# Antibody Fv designs against a SnoaL-like domain protein from Bacteroidota

Target sequence: MNTTMTSKDAVAGFFSAFGSGDFEGVLNAFDDNVKIVAVREGALQEGSLYGTYEGREGLQAFLSGMGSEFNTQAFDVANVMGEGNVAFANGSFTHEIKKTGKLFSSDWALMCVVENGKIKEYHFFEDSQSYTEANQ

Starting Fv, numbered sequentially along each chain: VH: EVQLLESGGGLVQPGGSLRLSCAASGFGVGLNPMGWVRQAPGKGLEWVSSIIGLEGNTYYADSVKGRFTISRDNSKNTLYLQMNSLRAEDTAVYYCAKQAIRRDTFFIDYWGQGTLVTVSS VL: DIQMTQSPSSLSASVGDRVTITCRASQYIDSSLNWYQQKPGKAPKLLIYSASYLQSGVPSRFSGSGSGTDFTLTISSLQPEDFATYYCQQGYEKTLTFGQGTKVEIK

Backbone model:
Amino acid sequence: MNTTMTSKDAVAGFFSAFGSGDFEGVLNAFDDNVKIVAVREGALQEGSLYGTYEGREGLQAFLSGMGSEFNTQAFDVANVMGEGNVAFANGSFTHEIKKTGKLFSSDWALMCVVENGKIKEYHFFEDSQSYTEANQ
Amino acid sequence: EVQLLESGGGLVQPGGSLRLSCAASGFGVGLNPMGWVRQAPGKGLEWVSSIIGLEGNTYYADSVKGRFTISRDNSKNTLYLQMNSLRAEDTAVYYCAKQAIRRDTFFIDYWGQGTLVTVSS
Amino acid sequence: DIQMTQSPSSLSASVGDRVTITCRASQYIDSSLNWYQQKPGKAPKLLIYSASYLQSGVPSRFSGSGSGTDFTLTISSLQPEDFATYYCQQGYEKTLTFGQGTKVEIK
């Protein structure tokens, strides 16, 4: 029983694994039945990372899609906050879009629901207009 | 709070080697562009090297290519500069630099206090 | 390499004066030019990024303008603490370059 781990600690741990290149730590931060929303809920469409990803298969598709489309140049985590099982984070990033060579920069926000020390829900928000423009 | 603390400078003979370190806090070195900028005594600023992106791509000034190697240890949140085949003209204060990108522009938003490297017989 | 040329190399001015420093890139760099201030014995400090954007905590008397190849840093009313050397730097490419610096002395 993990009575001292907070929702903030779970999300901070995810970013720590992400920042150190600890791929196993990134995978282990998520519940087996995670729901991931990349910006917009809905079915995934070709040419876009936006949509809903579910379970371990969805998590792996989400991470693979990001790696195949982005060469991340900077990812800044400004704040991580939590209350109860809900955590929020915000920051900014710059990705190079591999297919266009253009830079995609955005402020971002993240909402997570944490259960049993694992991220069960993950909703990432960013500037979708800039995403579209960088991919053209 | 962003902090950058350089170490490893000192006196070295021409042809020698030296490794600089930069301990960072307040941000992830693996998540942000990092670099080194040097300043010879009484002279201007000269960019030396950068390491950029999750992939860790490296870039060097022509004056140091083949002799200097930038690297990082993300688990220790530390940046390094391995300097080999040192020459008198490498004498400078070496600054650790945290970079940022906004509006497609690379810039340095935080600097360390510098560490002095002296290359002299 | 993109070369950056600053003018003048040095200047002297009185408190309250308007000071202008120019920077020219050897090729087109859009608005990807940054300005730094360095006081003797200290590390440089960012003033302006991307030609005209003021870094947080920098006094509003500092401003930047320009695009393409020609850029200007302006101090609208020089203060005693503005005695320093100013550098421009292109951030258009991942291989950065600095101008040679402009020393501003207060009389």
């Amino acid at each position: 029983m993990n009575t001292t781990m907070t929702s903030k600690d779970a999300v901070a741990g995810f970013f720590s694994a992400f920042g150190s290149g600890d791929f196993e730590g990134v995978l282990n931060a998520f519940d087996d039945n995670v729901k991931i929303v990349a910006v917009r809920e809905g079915a995934l469409q070709e040419g876009s990372l936006y949509g809903t990803y579910e379970g371990r298969e969805g998590l792996q598709a989400f991470l693979s899609g990001m790696g195949s489309e982005f060469n991340t140049q900077a990812f800044d985590v400004a704040n991580v906050m939590g209350e109860g099982n809900v955590a929020f984070a915000n920051g900014s990033f710059t990705h190079e879009i591999k297919k266009t060579g253009k830079l995609f920069s955005s402020d971002w926000a993240l909402m997570c629901v944490v259960e049993n020390g694992k991220i069960k829900e993950y909703h990432f928000f960013e500037d979708s207009q800039s995403y579209t423009e960088a991919n053209q | 709070e962003v902090q950058l603390l350089e170490s490893g400078g000192g006196l070295v003979q021409p042809g020698g080697s030296l490794r600089l370190s930069c301990a960072a806090s307040g941000f992830g070195v693996g998540l942000n562009p990092m670099g080194w900028v040097r300043q010879a005594p009484g002279k201007g600023l000269e960019w030396v090297s950068s390491i950029i992106g999750l992939e860790g791509n490296t870039y060097y000034a022509d004056s140091v290519k083949g002799r200097f190697t930038i690297s990082r240890d993300n688990s220790k949140n530390t940046l390094y500069l391995q300097m080999n085949s040192l020459r008198a003209e490498d004498t400078a204060v070496y600054y650790c630099a945290k970079q940022a990108i906004r509006r497609d522009t690379f810039f340095i938003d935080y600097w360390g206090q510098g560490t002095l490297v002296t290359v002299s017989s | 390499d993109i070369q950056m040329t600053q003018s003048p190399s040095s200047l002297s001015a009185s408190v309250g004066d308007r000071v202008t420093i120019t920077c020219r890139a050897s090729q087109y760099i859009d608005s990807s030019l940054n300005w730094y201030q360095q006081k003797p014995g200290k590390a440089p400090k960012l003033l302006i990024y991307s030609a005209s954007y003021l870094q947080s905590g920098v006094p509003s008397r500092f401003s930047g303008s320009g695009s393409g190849t020609d850029f200007t840093l302006t101090i609208s009313s020089l203060q005693p603490e503005d005695f320093a050397t100013y550098y421009c730097q292109q951030g258009y490419e991942k291989t950065l370059t600095f101008g040679q610096g402009t020393k501003v002395e207060i009389k």

All structures and binding effects here are computed, not measured.

## Heavy-chain Phe31 and Arg53

Assuming the heavy chain acquires phenylalanine in place of Leu31 and arginine in place of Gly53, the predicted complex is far less stable. In the starting design, Leu31 of CDR-H1 packs against target Phe18, Gly19 and Phe75 and shares a backbone hydrogen bond with Phe75. Gly53 of CDR-H2 grazes target Thr72 and Gln73. The variant has no reliable pose, and either larger residue may cause crowding.

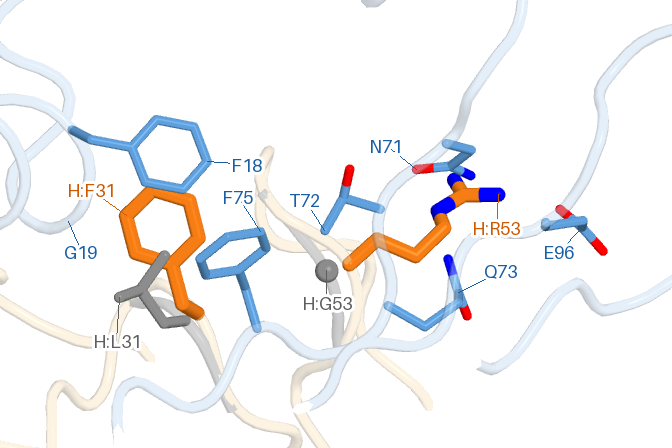
Heavy-chain Phe31 and Arg53 overlaid on the earlier pose near target Phe18, Thr72 and Phe75, with old side chains gray, new ones orange and target residues blue. In every panel, a dashed line is a polar contact in that particular model; a bond that most other predictions lack is treated as absent in the text.

## Heavy-chain Gly33 and Gly104

With glycine in place of both heavy-chain Pro33 and Asp104, the target is predicted to be bound far worse. The original residues rest against target Ala74 and Leu103, respectively. No dependable pose emerges, perhaps because glycine removes packing and loosens the loops.

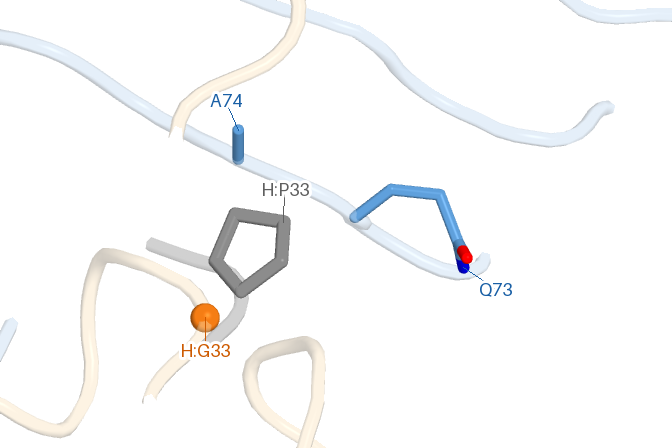
Glycine in place of heavy-chain Pro33, near target Gln73 and Ala74.

## Heavy-chain Leu30 and light-chain Lys32

The variant with leucine in place of heavy-chain Gly30 and lysine in place of light-chain Ser32 behaves as an improved binder in the model, becoming the running best. Gly30 only brushes target Gly19, whereas leucine covers Gly19 and Ser20. Neither light-chain residue makes steady contact. Heavy-chain Glu55 and Asn57 gain hydrogen bonds to target Asn71, while heavy-chain Leu54 and Asn74 lose packing. Leucine's added nonpolar surface plausibly helps, but neither replacement is tested alone.

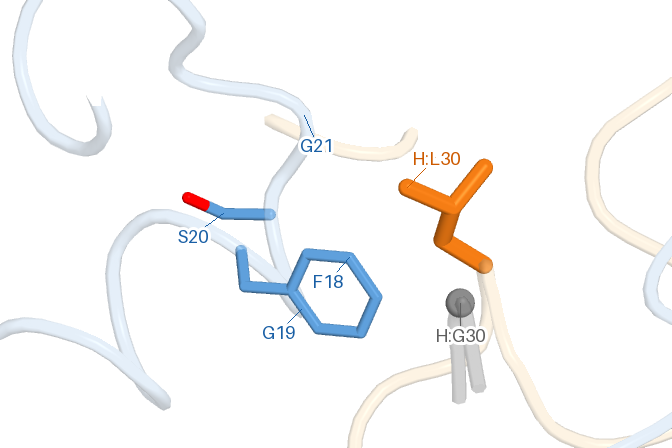
Leucine in place of heavy-chain Gly30, near target Gly19 and Ser20.

## Heavy-chain Ile31 and Trp54

If isoleucine is put in place of heavy-chain Leu31 and tryptophan in place of Leu54, predicted binding is worse. Isoleucine retains leucine's contacts. Tryptophan keeps the backbone hydrogen bond with target Thr72 and also reaches Phe18, Phe23 and Asn71. However, heavy-chain Glu55 loses its hydrogen bond to target Asn71, and heavy-chain Asp104 leaves target Leu103, possibly outweighing the gains.

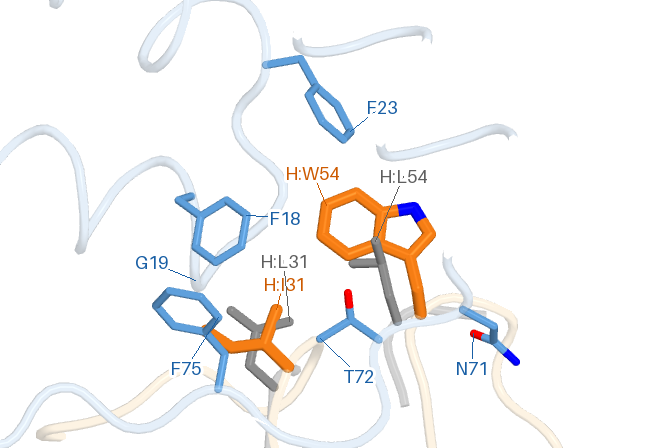
Heavy-chain Ile31 and Trp54 near target Phe18, Phe23 and Phe75.

## Heavy-chain His31

With histidine in place of heavy-chain Leu31, the modelled complex is less stable. Histidine preserves leucine's contacts and adds a hydrogen bond to the backbone of target Phe18. Burying a polar ring between target Phe18 and Phe75 may cost more than that bond returns.

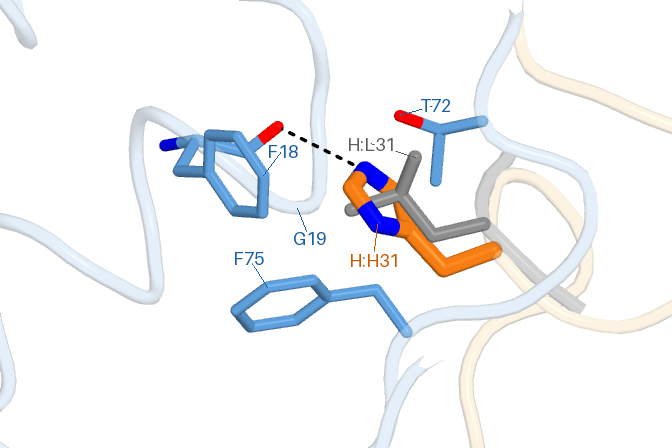
Histidine in place of heavy-chain Leu31, near target Phe18 and Phe75.

## Heavy-chain Leu101

Following introduction of leucine in place of heavy-chain Ile101, the target is expected to be bound worse than by the running best. In CDR-H3, isoleucine lies against target Gln73, Ala74 and Thr94, while leucine reaches only Thr94. Heavy-chain Glu55 loses its salt bridge to target Lys98, although heavy-chain Lys98 gains one to target Asp76. Isoleucine's branching near the backbone apparently fits these strands better.

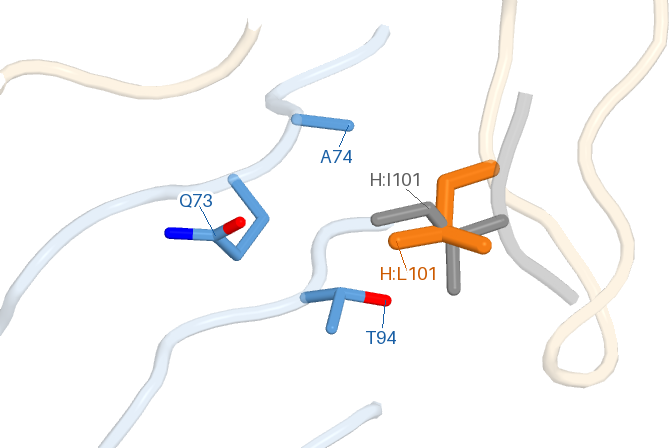
Leucine in place of heavy-chain Ile101, near target Gln73, Ala74 and Thr94.

## Heavy-chain Gln32 and Lys102

The variant with glutamine in place of heavy-chain Asn32 and lysine in place of Arg102 is a predicted improvement and becomes the running best. Asparagine scarcely reaches target Phe75, but the longer glutamine hydrogen-bonds to its backbone and to target Asp76. Arginine grazes target Ser92, while lysine has no lasting contact. The new bonds may explain the gain, though the replacements are not separated.

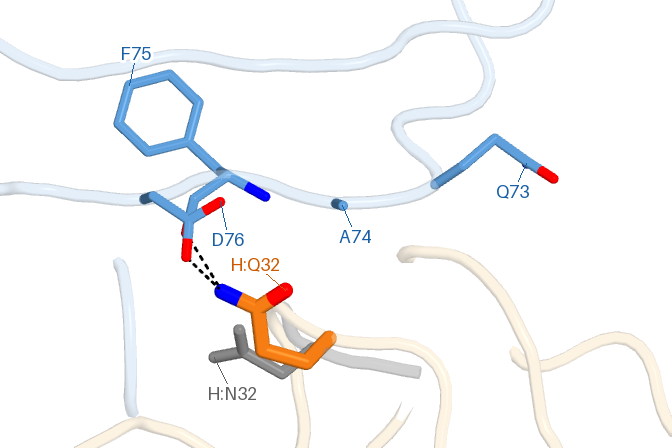
Glutamine in place of heavy-chain Asn32, near target Phe75 and Asp76.

## Heavy-chain Tyr31 and His53

If the heavy chain takes tyrosine in place of Leu31 and histidine in place of Gly53, it is predicted to bind far worse. No trustworthy pose results. Either ring may be too bulky, tyrosine beside target Phe18 and Phe75 or histidine where glycine skims target Asn71 to Gln73.

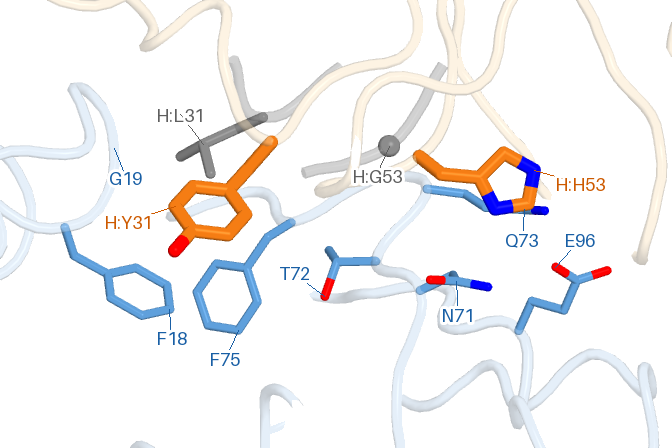
Heavy-chain Tyr31 and His53 near target Phe18, Thr72 and Phe75.

## Heavy-chain Lys33 and Lys53

Assuming lysine in place of both heavy-chain Pro33 and Gly53, the computed complex is far less stable, with an uncertain pose. Both original residues lightly touch the target strand from Asn71 to Ala74, where long, charged side chains may lack room.

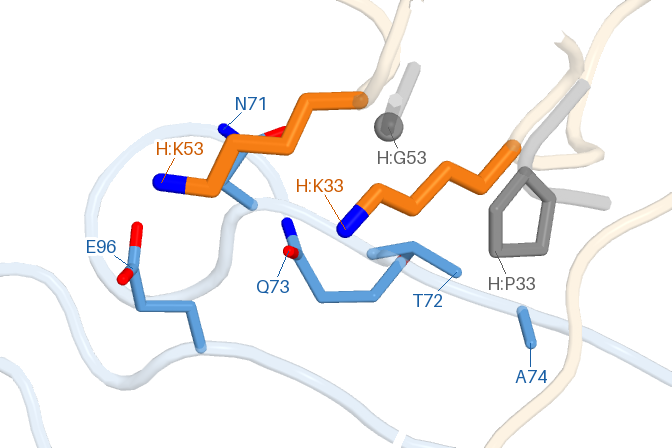
Heavy-chain Lys33 and Lys53 overlaid on the earlier pose near target Asn71 to Ala74.

## Light-chain Asn94

With asparagine in place of light-chain Lys94, the target is predicted to be bound worse. This CDR-L3 lysine hydrogen-bonds to target Gln73 and forms a salt bridge with Glu96. The shorter, neutral asparagine loses both interactions, which likely explains the decline.

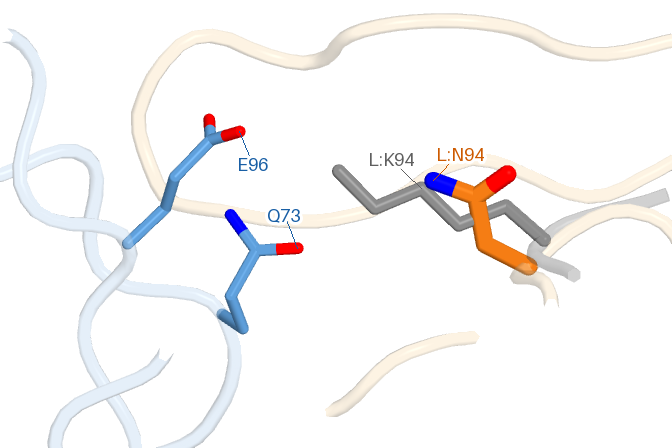
Asparagine in place of light-chain Lys94, near target Gln73 and Glu96.

## Heavy-chain Phe31 and Thr52

The variant with phenylalanine in place of heavy-chain Leu31 and threonine in place of Ile52 is modelled as a severely compromised binder, without a reliable pose. Phenylalanine may overfill leucine's site, and threonine offers less nonpolar surface than isoleucine lays against target Gln73. Either could be responsible.

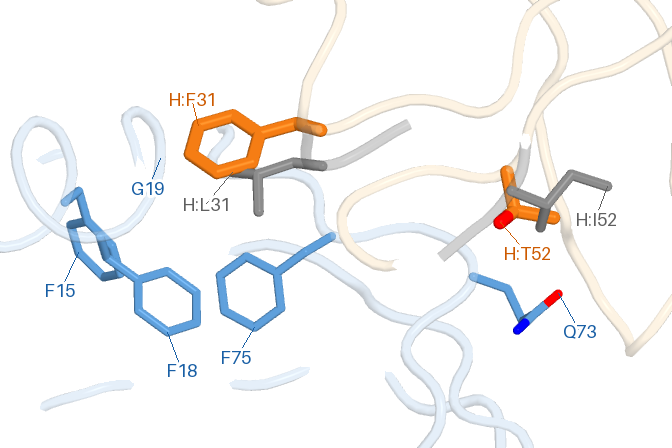
Heavy-chain Phe31 and Thr52 near target Phe18, Gln73 and Phe75.

## Heavy-chain His54 and light-chain Arg94

If histidine stands in place of heavy-chain Leu54 and arginine in place of light-chain Lys94, the binder is expected to bind about equally well. Histidine keeps the backbone bond with target Thr72, trading packing there for a backbone hydrogen bond to Asn71. Arginine, also long and positive, reproduces lysine's interactions with target Gln73 and Glu96. The running best is unchanged.

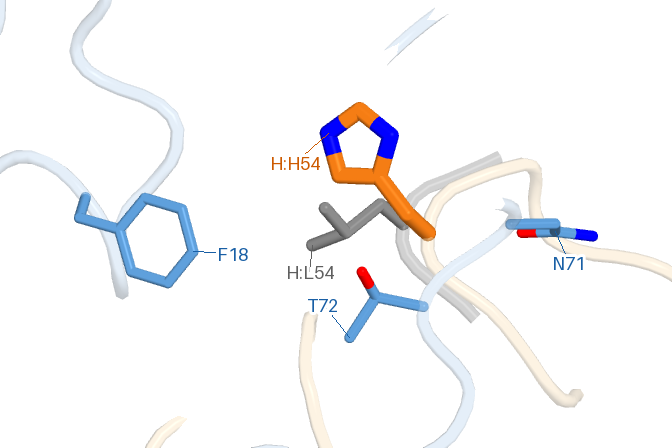
Histidine in place of heavy-chain Leu54, near target Asn71 and Thr72.

## Heavy-chain Tyr28

Assuming the binder acquires tyrosine in place of heavy-chain Gly28, the predicted complex is far more stable, and this design becomes the running best. Glycine only just meets target Gly19, whereas tyrosine packs against it. Lacking a side chain, Gly19 probably exposes a patch of helix that suits a flat ring.

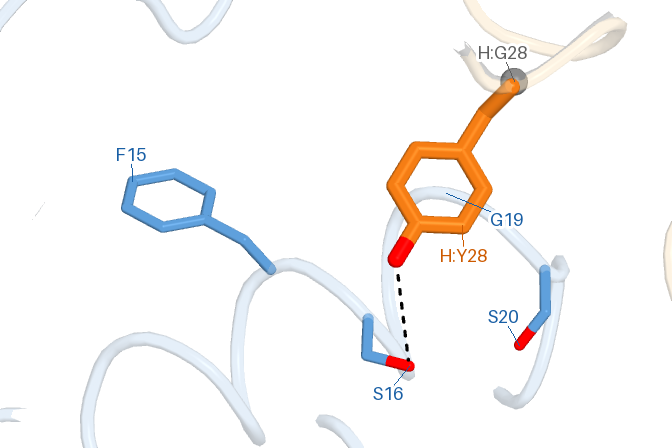
Tyrosine in place of heavy-chain Gly28, near target Ser16, Gly19 and Ser20.

## Heavy-chain Pro31 and Met104

With proline in place of heavy-chain Leu31 and methionine in place of Asp104, the target is predicted to be bound far worse. Proline still touches target Phe18 and Phe75 but loses Gly19 and the backbone bond with Phe75, consistent with its missing amide hydrogen. Methionine keeps target Leu103 and adds Ser105. The losses at heavy-chain position 31 are a likely, though unisolated, cause.

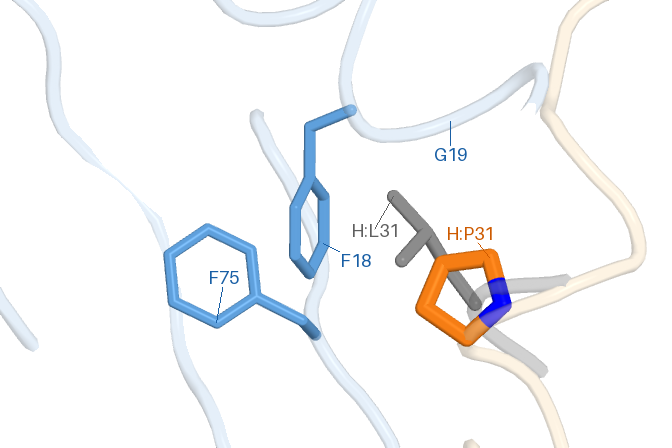
Proline in place of heavy-chain Leu31, near target Phe18, Gly19 and Phe75.

## Heavy-chain Lys33 and Tyr52

The variant with lysine in place of heavy-chain Pro33 and tyrosine in place of Ile52 is computed to be a much poorer binder. Lysine turns a light contact with target Gln73 into a backbone hydrogen bond. Tyrosine retains target Gln73, adds Asn71 and hydrogen-bonds to Glu96. However, the backbone bond with target Thr72 shifts from heavy-chain Leu54 to Gly53, suggesting that CDR-H2 is displaced.

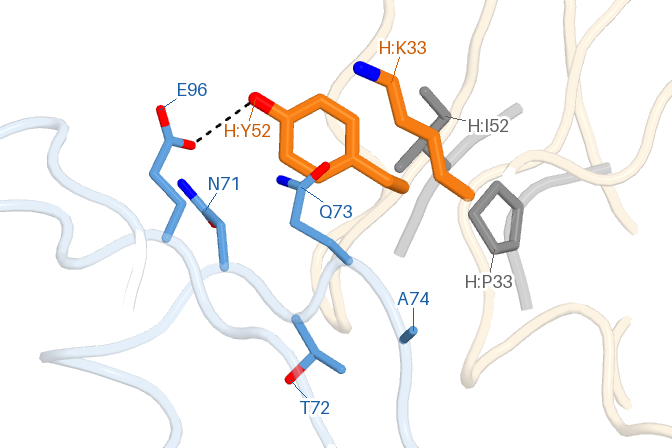
Heavy-chain Lys33 and Tyr52 near target Asn71, Gln73 and Glu96.

## The best design and what the target favors

The best design carries heavy-chain Tyr28, Leu30, Gln32 and Lys102 and light-chain Lys32. It is predicted to bind far better than the starting design, with a confidently modelled interface.

Final sequence: VH: EVQLLESGGGLVQPGGSLRLSCAASGFYVLLQPMGWVRQAPGKGLEWVSSIIGLEGNTYYADSVKGRFTISRDNSKNTLYLQMNSLRAEDTAVYYCAKQAIKRDTFFIDYWGQGTLVTVSS VL: DIQMTQSPSSLSASVGDRVTITCRASQYIDSKLNWYQQKPGKAPKLLIYSASYLQSGVPSRFSGSGSGTDFTLTISSLQPEDFATYYCQQGYEKTLTFGQGTKVEIK

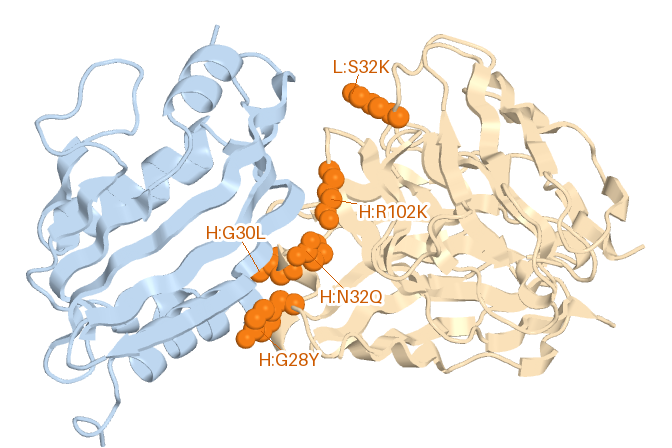
The final complex, with the target pale blue, the binder pale orange and changed side chains as orange spheres.

The predictions favor covering target Gly19 with heavy-chain Tyr28, the clearest single gain, and probably Leu30. They favor leucine at heavy-chain position 31, against target Phe18 and Phe75, and isoleucine at position 101, against target Gln73, Ala74 and Thr94. Backbone hydrogen bonds from heavy-chain Leu31 and Leu54 appear to anchor the target strand, supported by Ile52 packing and polar contacts from Gln32, Glu55 and Asn57. Light-chain position 94 suits a long, positive side chain facing target Glu96.

The predictions disfavor rings at heavy-chain position 31. Designs that enlarge heavy-chain Gly53 or replace Pro33 or Ile52 all fare far worse in the model, although those replacements occur only in pairs.